User: How can a small helical protein hold a surface where greasy patches lie beside charged side chains and exposed backbone? The target is a CBS domain-containing protein from Gammaproteobacteria, and the binder is an 86-residue minibinder.
Target sequence: MATKYVPLVATSLEQGASYHRVPHGYPELVRLDDPAKWVMTDLKMIQAFTIEPEATIEAANIKMIACGVRLLLVTNTLRDIIGLITATDILGEKPMQFLGKVGGTHRDILVSDIMTPQASLEVLHMVDVERARVGNIVETLKRSGRQHALVVDINEQGMTQKVRGIFSGTQISRQMGVVLEVPEIAHNFAELEQTLAH
Starting binder, the first parent sequence: DKDSKEALEIFLKNMKILSYELDGDEFPSEELIKEIIRGSKSFLDFLKKKFEKEKDPEKKKKLKIYIDYVEDLIEFLEVYLRELYR

Predicted starting complex, target first:
């Protein structure tokens, strides 16, 4: 079968060639006094991915890997954000805690069973973030005791919030070149340790 | 005993490292994922041995939950190997 496509002319890469970088690339390292925007995952530049609340955590895990992300926005059929689920939620202790309370099998756990629900999400506003420093975000996450904060602005109609960005405590720590204490508050297998102590 | 305590300690350390790496910018390395799978399989063997010897129905039920969790964790991590590093 004859192909309808002609190959492009190719040449060799010249010594000393470099590469184009994202025009909005922020420094890999930051300090507390640097602009907060430099540590925000900006959804105008990086695609957010979604999942339905009725999906299994297995499906969510596969989607995160396939899409190259570790966080999915949980959306209903109207595309409203009803929650947030992360790889740490799926691979951490939440599924074990859930099964301990309600029974069933691990494969049957739904995204809605272990996600952070919308009512528990804290949001920051983009107008405030534009004026903020990295230190303000670090303090915000410390006071809330949360690993993530969403950043919103208002849609074109001026009526509803639209997620614009995401802050991650671990990502900020990496960009600051420090190991902030990994929040072990959520990473706790105490019940498992007690069961095995005998 | 020391082997049982060591398997648990390695597993808990690995889960802390995994949680940290999963919240970062990059996927965990192939070597790290393989290390965590090895430690998880060793811990799984310990759990299964304890499950076989356990006579208390409530503890046996909890051990089954932990075994199922670790088995699924291993499976989820193997998806990472197949999709990212094959």
């Amino acid at each position: 079968m004859a192909t309808k496509y002609v190959p492009l002319v190719a040449t060799s890469l010249e010594q000393g060639a470099s590469y184009h970088r994202v025009p909005h690339g922020y420094p890999e390292l930051v300090r507390l006094d640097d602009p907060a925007k430099w540590v925000m995952t900006d959804l105008k530049m990086i695609q957010a991915f979604t999942i339905e609340p009725e999906a299994t955590i297995e499906a969510a895990n596969i989607k995160m890997i396939a899409c190259g992300v570790r966080l999915l926005l949980v959306t209903n059929t109207l595309r409203d954000i009803i929650g947030l689920i992360t790889a740490t939620d799926i691979l951490g202790e939440k599924p074990m805690q859930f099964l301990g309370k309600v029974g069933g099998t691990h494969r049957d756990i739904l995204v809605s069973d272990i996600m952070t629900p919308q009512a528990s999400l804290e949001v920051l506003h983009m107008v405030d973030v534009e004026r903020a420093r990295v230190g303000n975000i670090v303090e915000t996450l410390k006071r809330s005791g949360r690993q993530h904060a969403l950043v919103v602005d208002i849609n074109e109609q001026g009526m509803t919030q639209k997620v614009r960005g995401i802050f991650s405590g671990t990502q900020i720590s990496r960009q600051m070149g420090v190991v902030l204490e990994v929040p072990e508050i959520a990473h706790n297998f105490a019940e498992l340790e007690q069961t095995l102590a005998h | 005993d020391k082997d049982s305590k060591e398997a648990l300690e390695i597993f808990l350390k690995n889960m802390k490292i995994l949680s940290y790496e999963l919240d970062g910018d990059e996927f965990p390395s192939e070597e790290l994922i393989k290390e965590i799978i090895r430690g998880s399989k060793s811990f799984l063997d310990f759990l299964k041995k304890k499950f076989e010897k356990e006579k208390d129905p409530e503890k046996k039920k909890k051990l089954k939950i932990y075994i199922d969790y670790v088995e699924d964790l291993i499976e989820f991590l193997e998806v990472y190997l197949r999709e990212l590093y094959r």

Reply: The binder needs greasy side chains where the target is greasy, and polar or charged partners where it is not. Leu91, Phe189, Leu192 and Leu196 of the target are greasy; Arg70, Arg174 and Glu193 are charged. The structures and the effects on binding are both computed estimates, and no experiment has tested them.

User: Take F27L, Y66L and F76N together. Residue 27 is in a loop of the binder, and 66 and 76 are on its third helix. What does this step do?

Reply: The changed binder is far less likely to bind, by the model, so the parent sequence stays. Before, Phe27 lies against the target's Ile65, Gly68 and Arg70. Tyr66 touches Met96, Leu192 and Thr195 and hydrogen-bonds to Thr195, while Phe76 fills a pocket lined by Ile57, Glu58, Asn61, Ile90, Leu91 and His106. Afterwards the model finds no dependable placement, so new contacts cannot be read. Polar Asn76 probably suits that mostly greasy pocket poorly, but the three replacements cannot be separated.

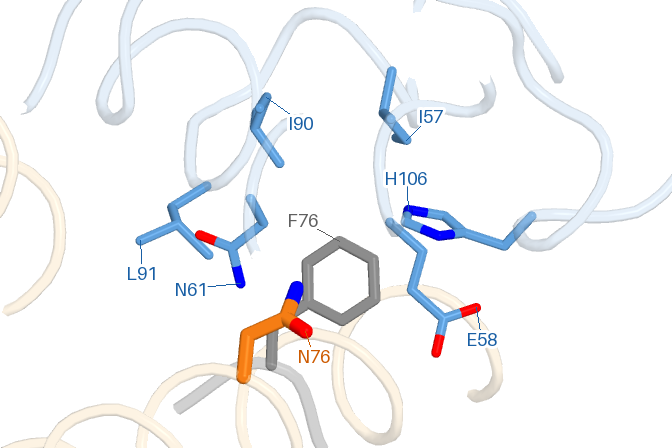
Close-up of F76N, with the old side chain gray, the new one orange, and target residues Ile57, Glu58, Asn61, Ile90, Leu91 and His106 blue. Each close-up shows one of several predicted models, with close polar atoms joined by dashes; the discussion ignores those that don't recur across predictions.

User: What about Y20F on the first helix, with L63H and F76I on the third?

Reply: The predicted effect is close to neutral, and the parent sequence is kept. Phe20 still touches the target's Thr170 and Arg174, as Tyr20 did, but leaves Val182; its backbone gains a hydrogen bond to Arg174. Residue 63 only grazes Thr195 and Leu196 either way. Ile76 keeps just Leu91 from the pocket Phe76 filled. Perhaps the trio is tolerated because Phe20 stays aromatic and Ile76 stays greasy.

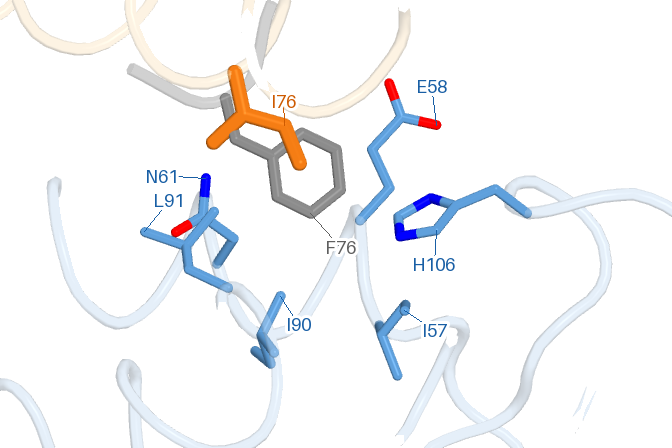
Close-up of F76I beside target residues Ile57, Glu58, Asn61, Ile90, Leu91 and His106.

User: Next come L8A, M15R and E21R, all on the first helix.

Reply: By the model, this version is far less likely to bind, and it is not carried forward. In the parent sequence Leu8 rests on the target's Leu196, Met15 on Phe189, and Glu21 forms a salt bridge with Arg174. Again no trustworthy placement emerges to show what replaces them. One likely problem is that Arg21 would bring positive charge towards positive Arg174, though the blame may be shared.

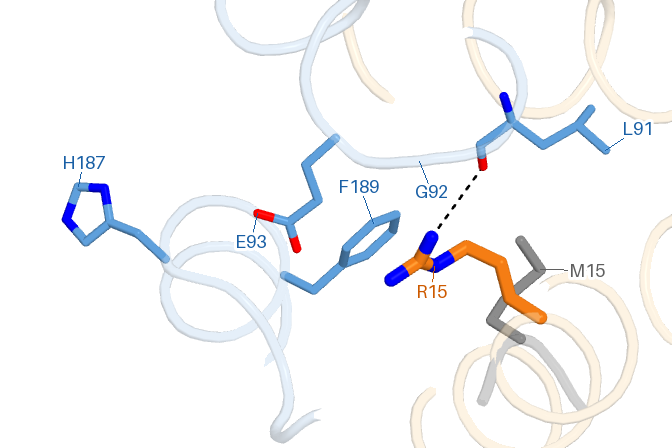
Close-up of M15R beside target residues Leu91, Gly92, Glu93, His187 and Phe189.

User: Now a single replacement on that helix: S19M.

Reply: The predicted effect is strongly positive, and S19M joins the parent sequence. Ser19 hardly reaches the target, grazing Thr88. Met19 lies against Thr88, Leu91, Gly92 and Ile185. Elsewhere, the binder's Asp68 side chain gains a hydrogen bond to the backbone of His106, while Phe43 leaves Leu192. A long, greasy side chain probably suits this spot better than a short polar one.

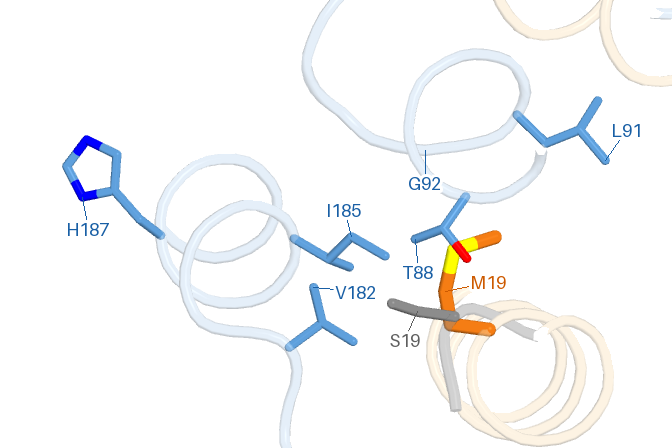
Close-up of S19M beside target residues Thr88, Leu91, Gly92, Val182, Ile185 and His187.

User: With Met19 in place, how do L8V, F11L and F76A fare together? The first two are on helix one, the third on helix three.

Reply: They make binding far less likely, by the model, so all three are dropped. Val8 trades the target's Leu196 for Phe189 and Leu192 while keeping Glu193. Leu11 still touches Phe189, as Phe11 did. Ala76 only grazes Asn61 and Leu91, where Phe76 met six residues. The binder's Lys62 also loses its salt bridge with Glu191. Ala76 is probably too small for its pocket, but the step does not isolate it.

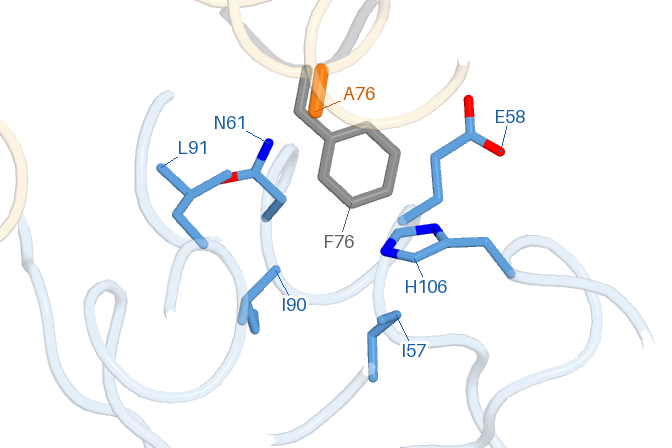
Close-up of F76A beside target residues Ile57, Glu58, Asn61, Ile90, Leu91 and His106.

User: And L12K alone, again on the first helix?

Reply: This one is less likely to bind, by the model, a plain loss rather than a drastic one, and the parent sequence stands. Leu12 touches the target's Phe189 and Glu193; Lys12 keeps only Phe189. Opposite charges might have paired, yet no salt bridge with Glu193 appears. The likely cost is putting a charged group where a greasy one met Phe189.

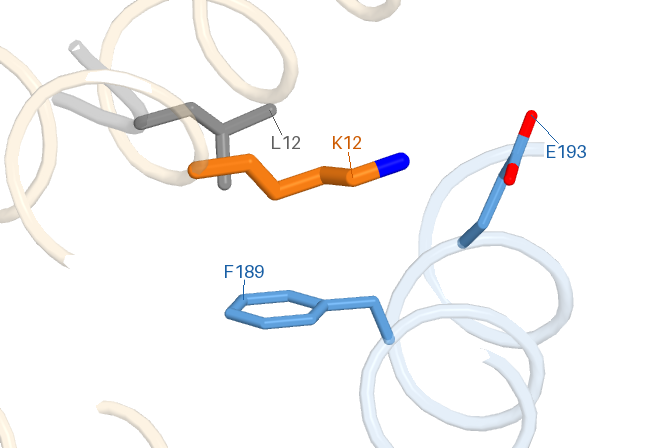
Close-up of L12K beside target residues Phe189 and Glu193.

User: What happens with F11Y, one turn away?

Reply: The predicted effect is strongly negative, and Phe11 stays. Both Phe11 and Tyr11 touch the target's Phe189, so the local contact does not explain the size of the drop. Farther off, the binder's Ile65 leaves Met96, Tyr66 leaves Thr195, and Asp68 loses its hydrogen bond to the backbone of His106. The added polar hydroxyl may be unwelcome in greasy surroundings.

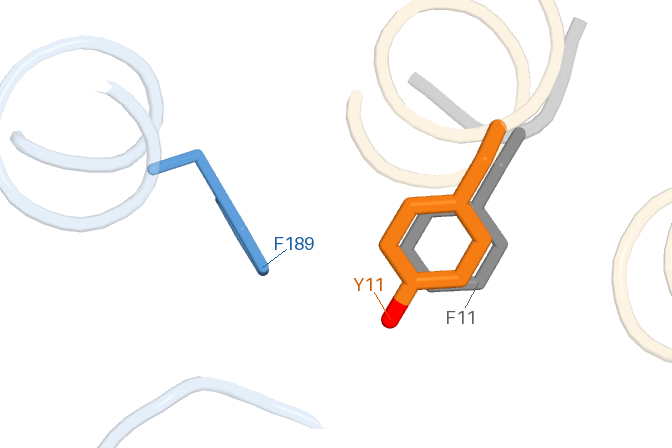
Close-up of F11Y beside target residue Phe189.

User: Consider M15F on helix one with E26D and F27D in the loop after it.

Reply: Together they leave the binder far less likely to bind, by the model, and none is kept. Phe15 touches the target's Gly92 as well as Phe189. Asp26 gains a backbone hydrogen bond to Arg70, which Glu26 only grazed. Asp27 forms a salt bridge with Arg70 but gives up Phe27's contact with Gly68. That salt bridge probably does not repay the lost aromatic surface, though the three changes are not separated.

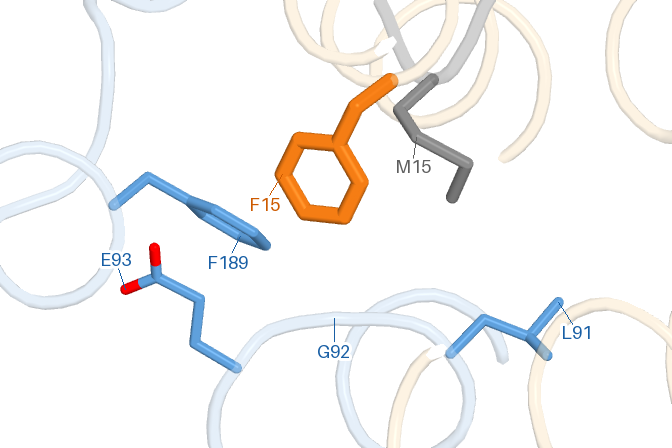
Close-up of M15F beside target residues Leu91, Gly92, Glu93 and Phe189.

User: Suppose F11Y returns alongside F46V on helix two and D68K on helix three.

Reply: The predicted effect is again strongly negative, and the parent sequence is unchanged. Tyr11 still meets the target's Phe189. Val46 only grazes Leu196, which Phe46 had covered. Lys68 comes near Thr105 but loses Asp68's contact and hydrogen bond with His106. Since F11Y alone already carries a large predicted cost, this step says little about the other two.

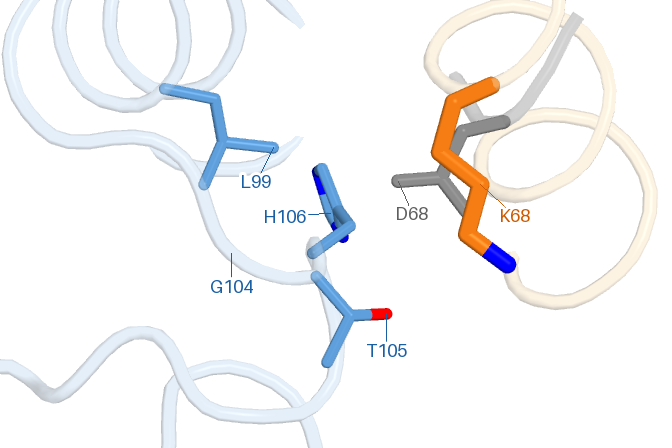
Close-up of D68K beside target residues Leu99, Gly104, Thr105 and His106.

User: What of Y69T, D72G and F76L, all on the third helix?

Reply: This trio is more likely to bind, by the model, a clear gain, and all three enter the parent sequence. Yet contacts are lost: Thr69 keeps the target's Met96 but not Tyr69's contact with His106 or its hydrogen bond to the backbone of Leu91. Gly72 gives up Asp72's salt bridge with Arg107 and hydrogen bond to His106. Leu76 still touches Glu58, Asn61, Leu91 and His106, and its backbone hydrogen-bonds to Asn61. Leu76 may work because it remains large and greasy, but the contacts do not account for the overall gain.

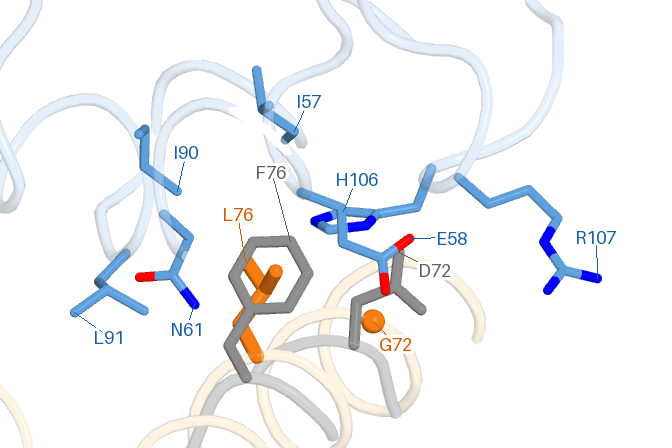
Close-up of F76L and D72G beside target residues Ile57, Glu58, Asn61, Ile90, Leu91, His106 and Arg107.

User: From this new parent sequence, try L8E on helix one with L76V and L77V on helix three.

Reply: Binding becomes far less likely, by the model, and the step is set aside. Leu8 touches the target's Leu192 and Leu196; Glu8 holds nothing steadily. Val76 keeps the backbone hydrogen bond to Asn61 and meets Ile90 and Leu91, but leaves Glu58 and His106. Residue 77 grazes Leu91 either way. A charged Glu8 is probably a poor substitute beside two leucines, although its share of the loss is unknown.

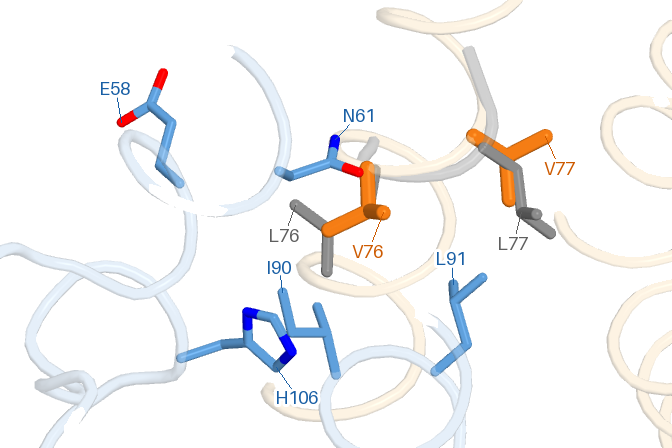
Close-up of L76V and L77V beside target residues Glu58, Asn61, Ile90, Leu91 and His106.

User: How about D23N at the end of helix one, E26I in the loop and D68A on helix three?

Reply: The model gives this combination a strongly negative predicted effect, so the parent sequence remains. Asp23 hydrogen-bonds to the target's Gln147, Ser168 and Thr170; Asn23 keeps only Thr170. Residue 26 retains its backbone hydrogen bond to Arg70. Ala68 cannot make the side-chain hydrogen bond that Asp68 makes to the backbone of His106. Lost polar pairing is a plausible cause, but it cannot be assigned to one position.

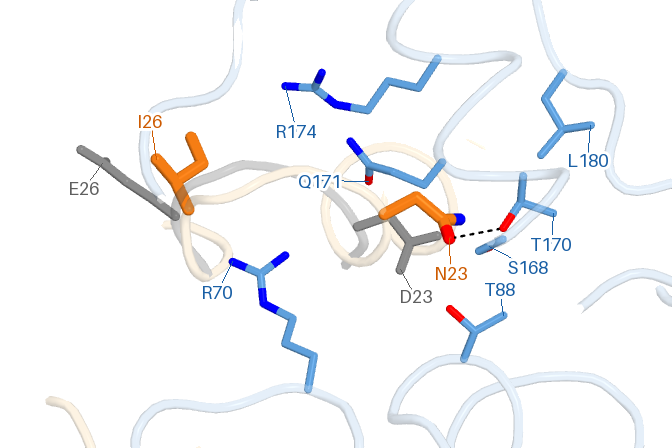
Close-up of D23N and E26I beside target residues Arg70, Thr88, Ser168, Thr170, Gln171, Arg174 and Leu180.

User: And G24A, in the loop?

Reply: It is about as likely to bind as before, by the model, and Gly24 is retained. Gly24's backbone hydrogen bond to the target's Arg70 disappears, and Ala24 merely grazes Arg174. Tyr20 also loses hydrogen bonds to Arg174 and to the backbone of Leu180. Those losses would suggest a cost, so the contacts do not explain the neutral result.

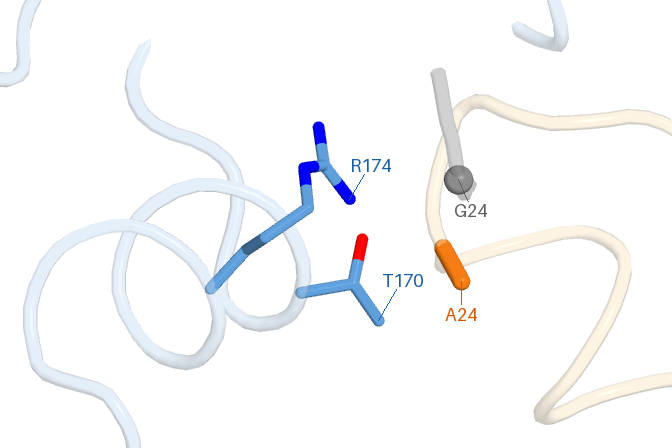
Close-up of G24A beside target residues Thr170 and Arg174.

User: Does E75K, a charge reversal on the third helix, matter?

Reply: Hardly, by the model: the predicted effect is near zero, and Glu75 stays. Neither Glu75 nor Lys75 holds a steady contact with the target, which probably explains why the charge matters little. The one noted loss is Glu26's backbone hydrogen bond to Arg70.

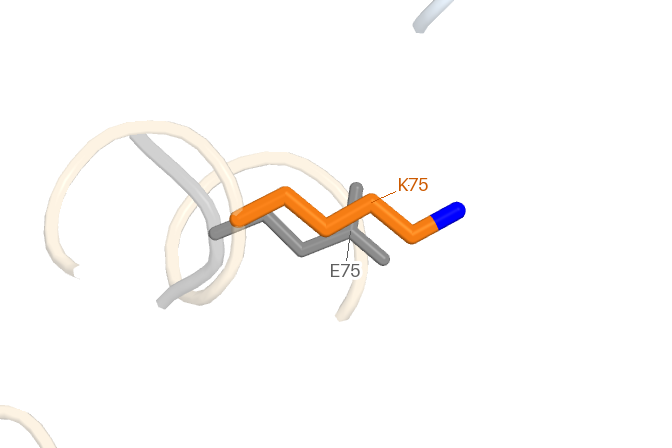
Close-up of E75K, with no target residue close enough to be drawn.

User: Then I65V, also on the third helix?

Reply: The model sees no real difference in the likelihood of binding, and Ile65 is kept. Ile65 touches the target's Leu99; Val65 touches Met96, Leu99 and Gly100. Both side chains are greasy and similar in size, which may be why the exchange is neutral despite the extra contacts.

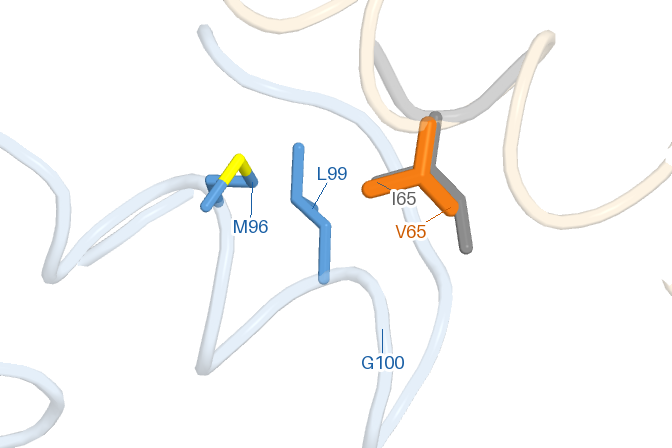
Close-up of I65V beside target residues Met96, Leu99 and Gly100.

User: Which sequence stands at the end, and what does this target want from a binder?

Reply: The best design carries S19M, Y69T, D72G and F76L, and is far more likely to bind than the starting one, by the model.
Final binder sequence: DKDSKEALEIFLKNMKILMYELDGDEFPSEELIKEIIRGSKSFLDFLKKKFEKEKDPEKKKKLKIYIDTVEGLIELLEVYLRELYR

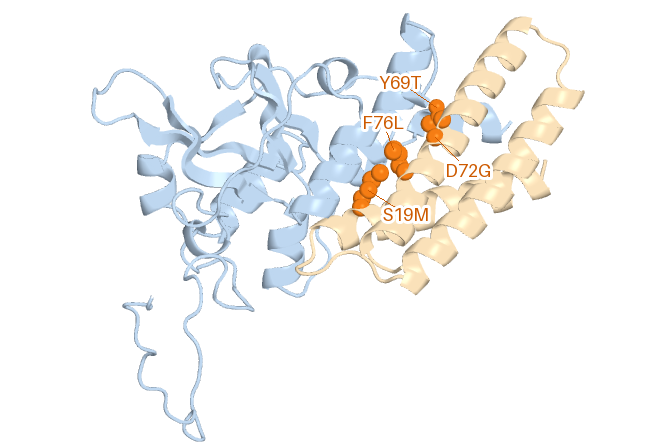
The whole final complex, with the target pale blue, the binder pale orange, and the side chains that differ from the start shown as orange spheres.

User: What lessons carry over to another design?

Reply: The predictions favor a greasy first helix. The clearest evidence comes from single replacements: Met over Ser at 19, Leu over Lys at 12, and Phe over Tyr at 11, near the target's Phe189. Leu8 and Met15 also look worth keeping, since every step that changes them fares badly, but always in company.

Position 76 faces a mostly greasy pocket. Phe and Leu both serve there, and Ile appears in a neutral group; Asn, Ala and Val appear only in losing groups, so small or polar side chains are a risk rather than a proven fault. Phe27 likewise looks better left aromatic.

Polar side chains earn a place where they find partners: Asp23 with Gln147, Ser168 and Thr170, and Asp68 with the backbone of His106. Their replacements fare badly, again only in groups. Positions 24, 65 and 75 tolerate the single changes tried. Avoid placing charge against greasy surface, and do not judge a design by its contacts alone: the gain with Thr69, Gly72 and Leu76 comes despite lost ones.